A protein surface that mixes acidic and basic side chains with hydrophobic patches and exposed backbone poses an awkward chemical problem: a binder must cover the greasy parts while finding partners for the polar groups it buries. Here that surface belonged to a DUF3597 family protein from a Verrucomicrobiae bacterium, and the binder was an antibody Fv. All structures and outcomes were computed, and none was measured by experiment.

Target sequence: MSSLHEALLEIIMTVAAPAEGGDAAPDVDAALDALVAEKGIPCEWRISIIDLLHLFDLDRTWETRLKMAKELGMTKDEIDSKGSAEINLWLLRQIFDRIVERGGKLEATLPV

Starting Fv: VH: DVQLQESGPSLVKPSQTLSLTCSVTGDSVSKRFWSWIRKFPGNRLEYMGYVSDTGSTYYNPSLKSRISITRDTSKNQYYLDLNSVTTEDTATYYCANLSLGYWGQGTLVTVSA VL: DIVLTQSPATLSVTPGNSVSLSCRASQSILSDLHWYQQKSHESPRLLIKFASDLESGIPSRFSGSGSGTDFTLSINSVETEDFGMYFCQQSFHLPLTFGGGTKLEIK

Predicted complex (target, then binder):
């Protein structure tokens, strides 16, 4: 059964896939920026998991973000100790780390 | 029970560095996000930044490169350094964990010649 | 930065009456809005998380509602210990921001 974070990662890697069988690493920065431009919406996907989810028309409610954090291994004690902004940033780090693990090119200077 | 206590000077001269310590008891600095917030005269609150459970930091862009937040997990403390202060930095400074509702009692820092 | 605009700036009420305090965000923040009380010479006290979730130990006369851009804190049958400042705070985007506050005072 596909988890929420795995579904998000699959969509990102699909959108970033090189055209026509090139050997180049998927350029996730360029692909996501192009999608932002195409949609014409304000989107700060580099600093906001909510905006990243919105970019793909995915559910971005707190319940969904919390469920994704649990999938990615955030414990109950960690959840209880963090606010939504801290969890949002943690989620974004988890997604970006996994993009890089899957060979995606990401110019990831997270705001820490 | 978790307690946070700010300490440091109450008076700082312009152009100097404001340095504050938050001492945490009842919880571990290494396990949580810890923030600095300040309250200006006139009741305006400003979020300054945090140090995370991994030691990473976030700083409000309004403070540019003037801010540094650090921690010492062996002392169970975290710190604020604000460089090149002006009278506009006069405020009550709080250490906090916002999500759990932990706040220090606040310390007034006056920047004056 | 997300701007939170609280109204009114001051609200005068006779104990026993009910009041509502408004917080408006400059963009949608979904339900990522929290309410604090701050009495004179005290630290802020968390009342409500995520627009409507009452914090443990907070009296049930406090309630919150709203989503998107418009949020309301309600105090049913105001008591004398409720007088003080009330702030909203968003956790949708960094930097976290606070509203300008509403002062609740005795009429």
């Amino acid at each position: 059964m596909s988890s929420l974070h795995e579904a998000l990662l699959e969509i990102i890697m699909t959108v970033a896939a090189p055209a026509e069988g090139g050997d180049a690493a998927p350029d996730v920065d360029a692909a996501l920026d192009a999608l932002v431009a195409e949609k014409g919406i304000p989107c700060e996907w580099r600093i906001s998991i909510i905006d990243l989810l919105h970019l793909f028309d995915l559910d971005r409610t707190w319940e969904t973000r919390l469920k994704m954090a649990k999938e990615l291994g955030m414990t109950k004690d960690e959840i209880d100790s963090k606010g939504s902004a801290e969890i949002n940033l943690w989620l974004l780090r988890q997604i970006f780390d996994r993009i890089v693990e899957r060979g995606g090119k990401l110019e990831a200077t997270l705001p820490v | 029970d978790v307690q946070l206590q700010e300490s440091g000077p109450s008076l700082v001269k312009p152009s100097q560095t404001l340095s504050l310590t938050c001492s945490v008891t009842g919880d571990s600095v290494s396990k949580r996000f810890w923030s600095w917030i300040r309250k200006f005269p006139g009741n305006r609150l400003e979020y300054m930044g945090y140090v995370s459970d991994t030691g990473s930091t976030y700083y409000n862009p309004s403070l540019k490169s003037r801010i540094s937040i650090t921690r010492d997990t062996s002392k169970n403390q975290y710190y604020l350094d604000l460089n090149s202060v002006t009278t506009e930095d006069t405020a009550t400074y709080y250490c906090a964990n916002l999500s759990l509702g932990y706040w220090g009692q606040g310390t007034l820092v006056t920047v004056s010649a | 930065d997300i701007v939170l605009t609280q109204s009114p700036a001051t609200l005068s009420v006779t104990p026993g009456n009910s009041v509502s305090l408004s917080c408006r965000a400059s963009q949608s923040i979904l339900s990522d809005l929290h309410w604090y009380q701050q009495k004179s010479h005290e630290s802020p006290r968390l009342l409500i998380k995520f627009a409507s979730d009452l914090e443990s130990g907070i009296p049930s006369r406090f309630s919150g509602s709203g989503s998107g851009t418009d949020f309301t804190l309600s105090i049913n049958s105001v008591e004398t210990e409720d007088f003080g400042m009330y702030f909203c705070q968003q956790s949708f985007h960094l930097p976290l921001t606070f509203g300008g506050g509403t002062k609740l005072e005795i009429k």

Numbering is sequential along each chain. Binder residues are marked heavy or light, and each variant was built on the running best.

## Heavy L100Y

The heavy L100Y variant was predicted to underperform the starting design. The leucine, in CDR-H3, had rested against target S81, whereas the tyrosine variant could not be placed reliably. A rigid ring may have been hard to accommodate there.

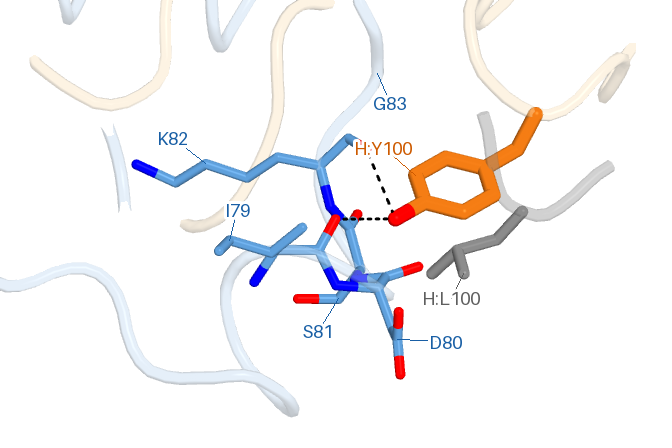
Heavy L100Y near target S81 and K82, with the old side chain gray, the new one orange and target residues blue. In every panel, a dashed line is a polar contact in that particular model; some don't hold up in repeat predictions, and the text doesn't count them.

## Light F50T

Per the model, light F50T probably boosted affinity greatly. The CDR-L2 phenylalanine had lain against target W62 and S84; threonine kept only W62. Elsewhere, heavy Y50 gained a hydrogen bond to the backbone of target P111, and heavy L98 met target A85 and E86. Removing the ring may have let both chains settle more closely. This variant became the running best.

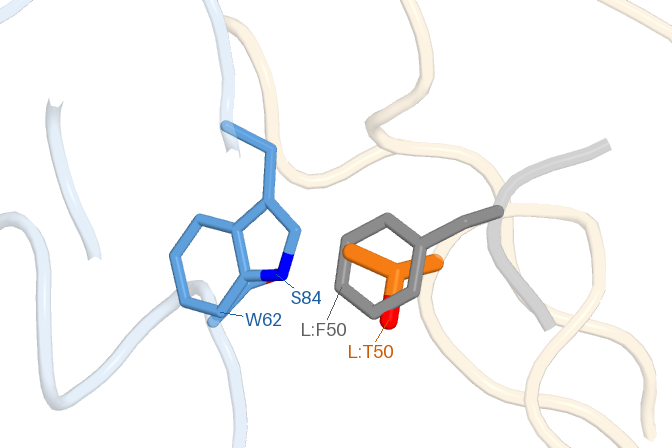
Light F50T beside target W62 and S84.

## Light S31G

Light S31G sharply impaired predicted binding. The CDR-L1 serine had only grazed target W62, so its contacts do not explain why no dependable pose remained. Glycine may have loosened the loop.

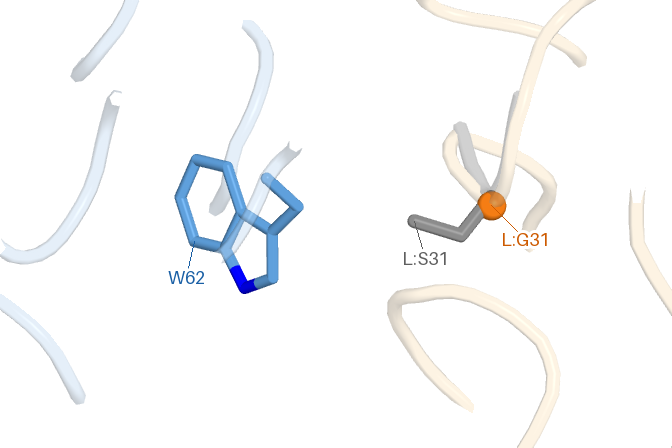
Light S31G overlaid on the earlier pose, near target W62.

## Light S91E

From what the model said, light S91E likely diminished binding greatly. The CDR-L3 serine had hydrogen-bonded to target S84 and touched A85. Glutamate kept both interactions and added a bond to the A85 backbone. However, light H34 lost its bond to target S84, and heavy L98 left target A85 and E86. In these surroundings, the local gain apparently cost the neighbours too much.

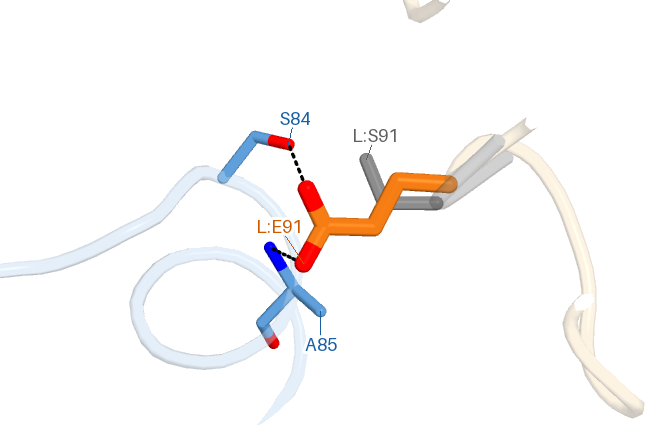
Light S91E beside target S84 and A85.

## Heavy S99K

For heavy S99K, computed binding was far weaker than that of the running best. The CDR-H3 serine had hydrogen-bonded to the backbone of target K82, and the variant had no reliable pose. A long, positive side chain may fit poorly so near another lysine.

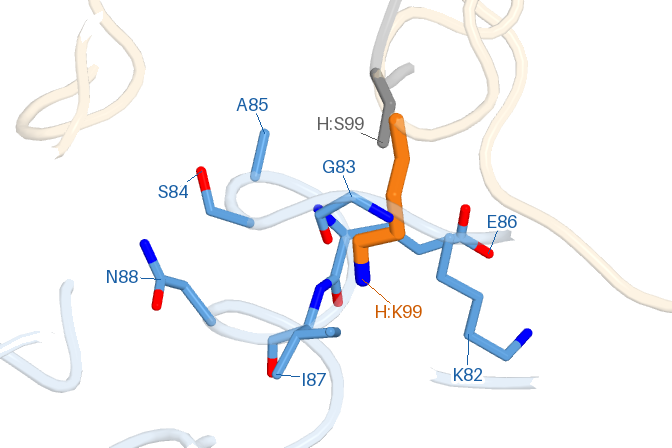
Heavy S99K overlaid on the earlier pose, along target K82 to N88.

## Heavy R32Y/F33L and light H34I/H93I

With heavy R32Y/F33L and light H34I/H93I, predicted affinity decreased steeply. All four original residues had made hydrogen bonds: heavy R32 to the backbone of target S81, heavy F33 through its own backbone to target E86, and light H34 and H93 to target S84 and D51. Isoleucine side chains cannot replace such bonds, but with no trustworthy pose, no single mutation could be blamed.

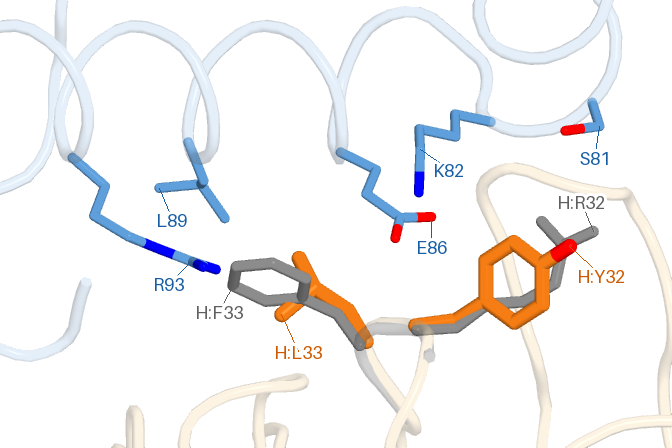
Heavy R32Y/F33L overlaid on the earlier pose, near target S81, E86 and L89.

## Heavy Y50L/D53L/T54D/L98M

The heavy Y50L/D53L/T54D/L98M variant fell far short of the running best in predicted binding. In CDR-H2, heavy Y50 had contacted target L89 and P111, heavy D53 had formed a salt bridge with target R93, and heavy T54 had brushed that arginine. Heavy L98 had covered target A85 and E86. No convincing pose emerged, possibly because the leucines removed both a hydroxyl and a paired charge.

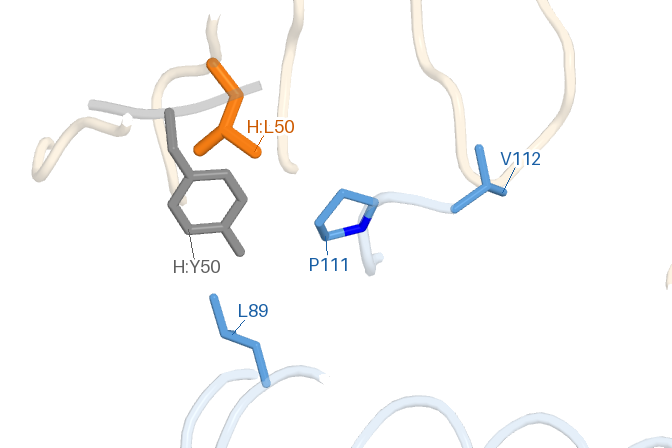
Heavy Y50L near target L89, P111 and V112.

## Light H93Y

According to the model, light H93Y probably lowered affinity substantially. The CDR-L3 histidine had leaned on target D51 and hydrogen-bonded to it. Tyrosine can also donate a hydrogen bond, but its longer reach may have spoiled the geometry, and the pose became uncertain.

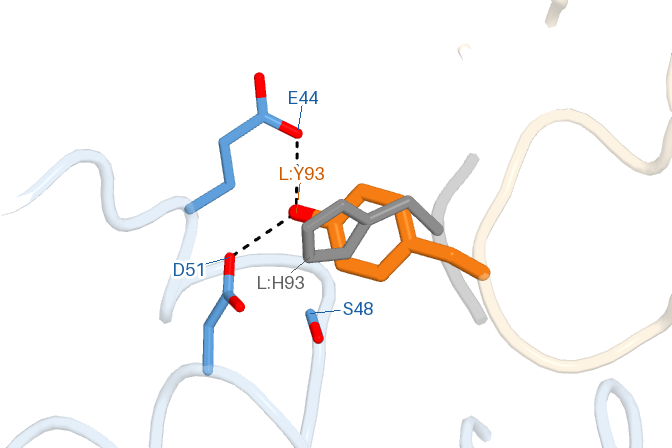
Light H93Y near target E44, S48 and D51.

## Heavy F33Y and light T50F/F92Y/L94F

Heavy F33Y with light T50F/F92Y/L94F severely impaired modelled binding. Heavy F33 had lain against target E86 and L89, light T50 against target W62, light F92 against target I50, and light L94 against target I47 and L89. The variant could not be positioned with confidence. Restoring light F50 reversed an earlier gain, though added hydroxyls or bulk at the other sites could also have contributed.

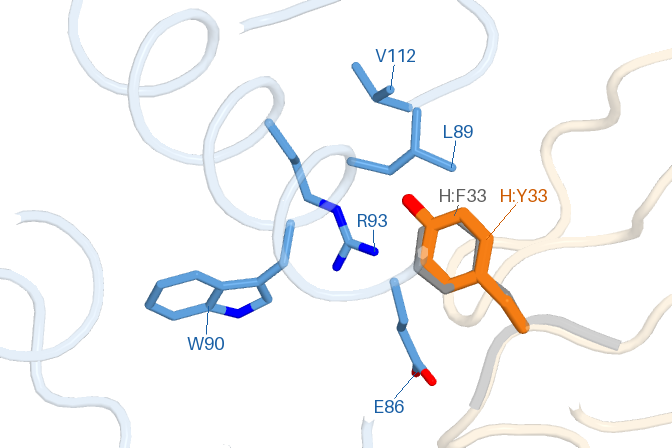
Heavy F33Y overlaid on the earlier pose, near target E86, L89 and R93.

## Light D32E

The model indicated that light D32E likely weakened binding considerably. The CDR-L1 aspartate had formed a salt bridge with target R65. Glutamate preserved the charge yet gave no reliable pose, suggesting that one extra methylene was enough to misplace the carboxylate.

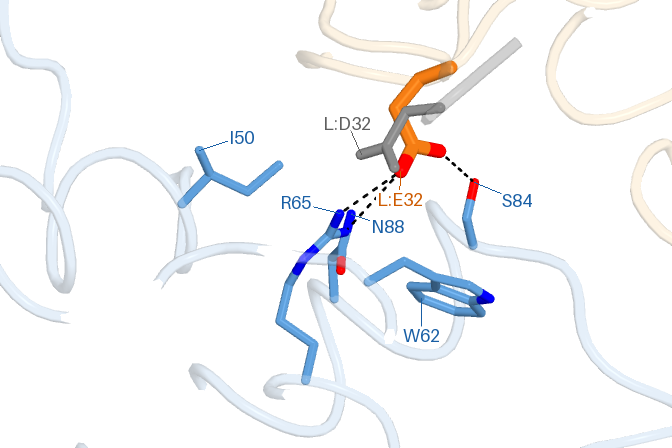
Light D32E near target W62, R65 and S84.

## Light S91N

Predicted binding of light S91N was much weaker than that of the running best. Serine had bonded to target S84 and touched A85, while asparagine left the pose unresolved. Polarity alone was apparently insufficient here.

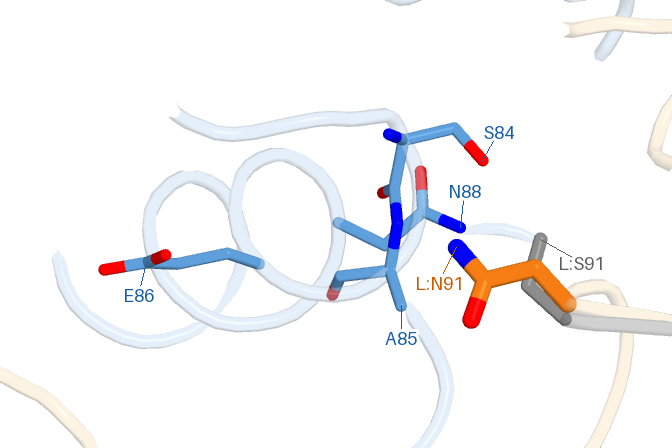
Light S91N overlaid on the earlier pose, near target S84 and A85.

## Light S31K

With light S31K, expected affinity dropped heavily, and no credible pose was found. The serine's faint contact with target W62 again offered little explanation. Since both glycine and lysine fared badly, serine may have helped shape CDR-L1.

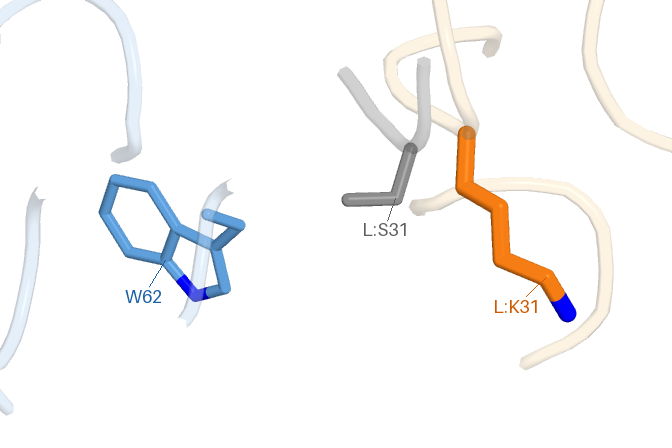
Light S31K near target W62.

## Heavy D53Y/L98V/S99A and light T50S

Heavy D53Y/L98V/S99A with light T50S was predicted to underperform the running best by a wide margin. The Fv moved to a different pose: heavy Y53 met target T14 and L35, heavy V98 and A99 met target L9, and light S50 barely reached target H5. Losing the salt bridge to target R93 and the bond to the K82 backbone may have unmoored it, although the mutations were not separated.

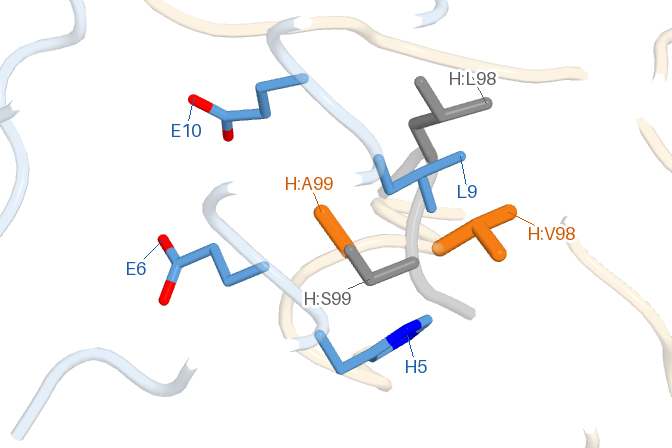
Heavy L98V/S99A near target H5, E6, L9 and E10, with the old binder overlaid on the new pose.

## Heavy G101D

Per the model, heavy G101D probably raised affinity. The CDR-H3 glycine had made no consistent contact, and aspartate only skimmed target S81. However, heavy L98 gained contact with target L89, and heavy S99 gained bonds to the backbone of target A85 and E86. The benefit therefore seemed indirect, perhaps from a better-organized loop. The mutation was carried forward.

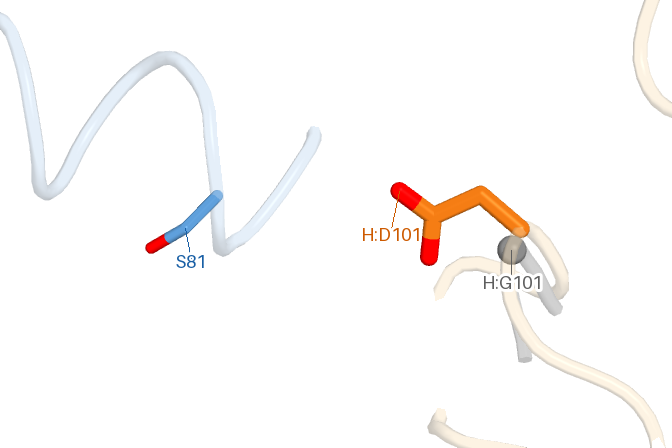
Heavy G101D near target S81.

## Light S91E with heavy D101 in place

On this background, light S91E impaired predicted binding. Glutamate retained serine's contacts and added bonds to the backbone of target S84 and A85. Meanwhile, heavy L98 lost target L89, and heavy S99 lost its hold on target K82 and G83. Again, the gain appeared to come at the expense of CDR-H3.

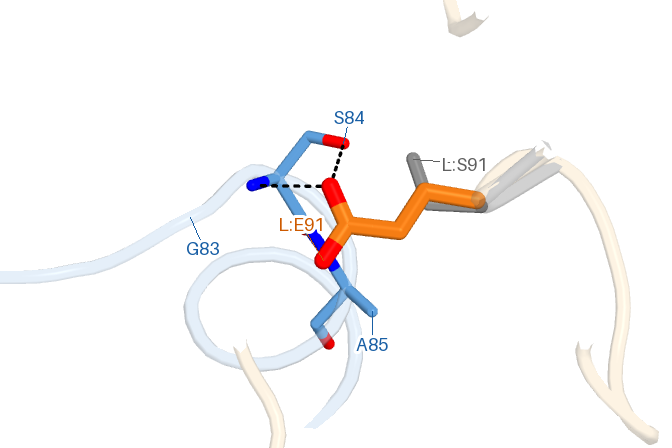
Light S91E beside target G83, S84 and A85.

## Heavy D53T

From the model's account, heavy D53T likely reduced binding greatly. The salt bridge with target R93 vanished, the pose shifted, and threonine only brushed target E10. Heavy F33, S56 and L98 also lost contacts. This single mutation suggested that the charge pair helped hold the whole heavy chain in position.

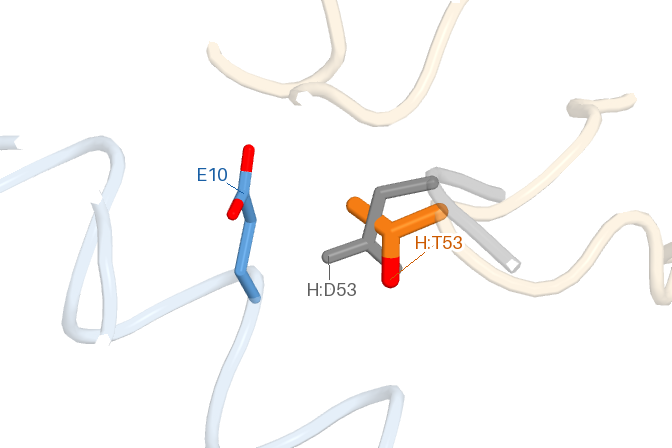
Heavy D53T near target E10, with the old binder overlaid on the new pose.

## Heavy F33W and light T50R/S91E/L96G

For heavy F33W with light T50R/S91E/L96G, computed binding was stronger than that of the running best, and all four mutations were kept. Heavy W33 gave up target E86, kept L89 and reached R93 and V112. Light R50 retained target W62 and added a bond to the K82 backbone. Light E91 bonded to the backbone of target S84 and A85, while light 96 made no lasting contact before or after.

Nearby, heavy T54 gained a bond to target R93 and heavy S99 one to target E86, although heavy R32 and S99 lost bonds to the backbone of target S81 and K82, respectively. Light S91E had twice been unfavourable alone, so its companions may have accommodated it or simply outweighed it. None can take individual credit.

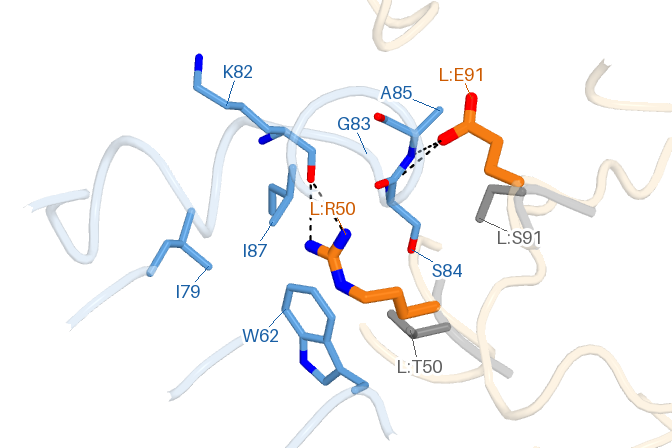
Light T50R/S91E near target W62, K82, S84 and A85.

## What the predictions favor

The best design overall carried heavy F33W/G101D and light F50R/S91E/L96G. It was predicted to bind far better than the start, with a confidently modelled interface.

Final Fv: VH: DVQLQESGPSLVKPSQTLSLTCSVTGDSVSKRWWSWIRKFPGNRLEYMGYVSDTGSTYYNPSLKSRISITRDTSKNQYYLDLNSVTTEDTATYYCANLSLDYWGQGTLVTVSA VL: DIVLTQSPATLSVTPGNSVSLSCRASQSILSDLHWYQQKSHESPRLLIKRASDLESGIPSRFSGSGSGTDFTLSINSVETEDFGMYFCQQEFHLPGTFGGGTKLEIK

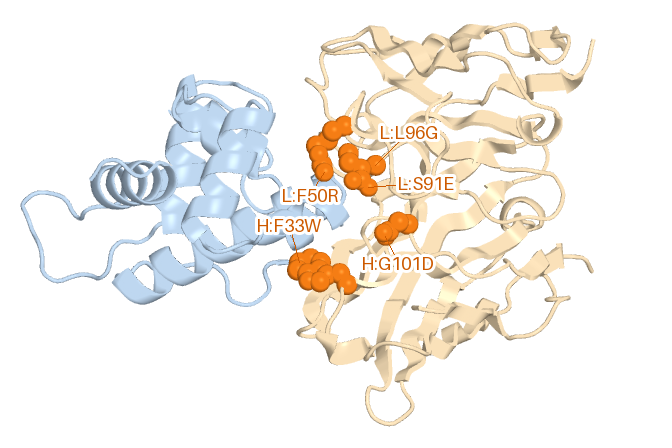
The final complex, with the target pale blue, the binder pale orange and side chains differing from the start as orange spheres.

The predictions favor aspartates at heavy 53 and light 32, paired with target R93 and R65. Target D80 to E86 calls for hydrogen-bond partners, largely to its backbone, supplied by heavy S99 and light H34, K49, R50 and E91. Heavy D101 seems to help indirectly, while light E91 is supported only alongside its companion mutations.

Around this polar core, the modelled interface puts aromatics at heavy 33 and 50 against target L89, hydrophobic side chains at light 92 and 94 against target I50 and I47, and histidine at light 93 against target D51. The predictions argue against phenylalanine at light 50, tyrosine at heavy 100 or light 93, lysine at heavy 99, asparagine at light 91, and glycine or lysine at light 31. They also disfavor neutralizing heavy D53, lengthening light D32, or adding a hydrogen bond that costs neighbouring loops their contacts.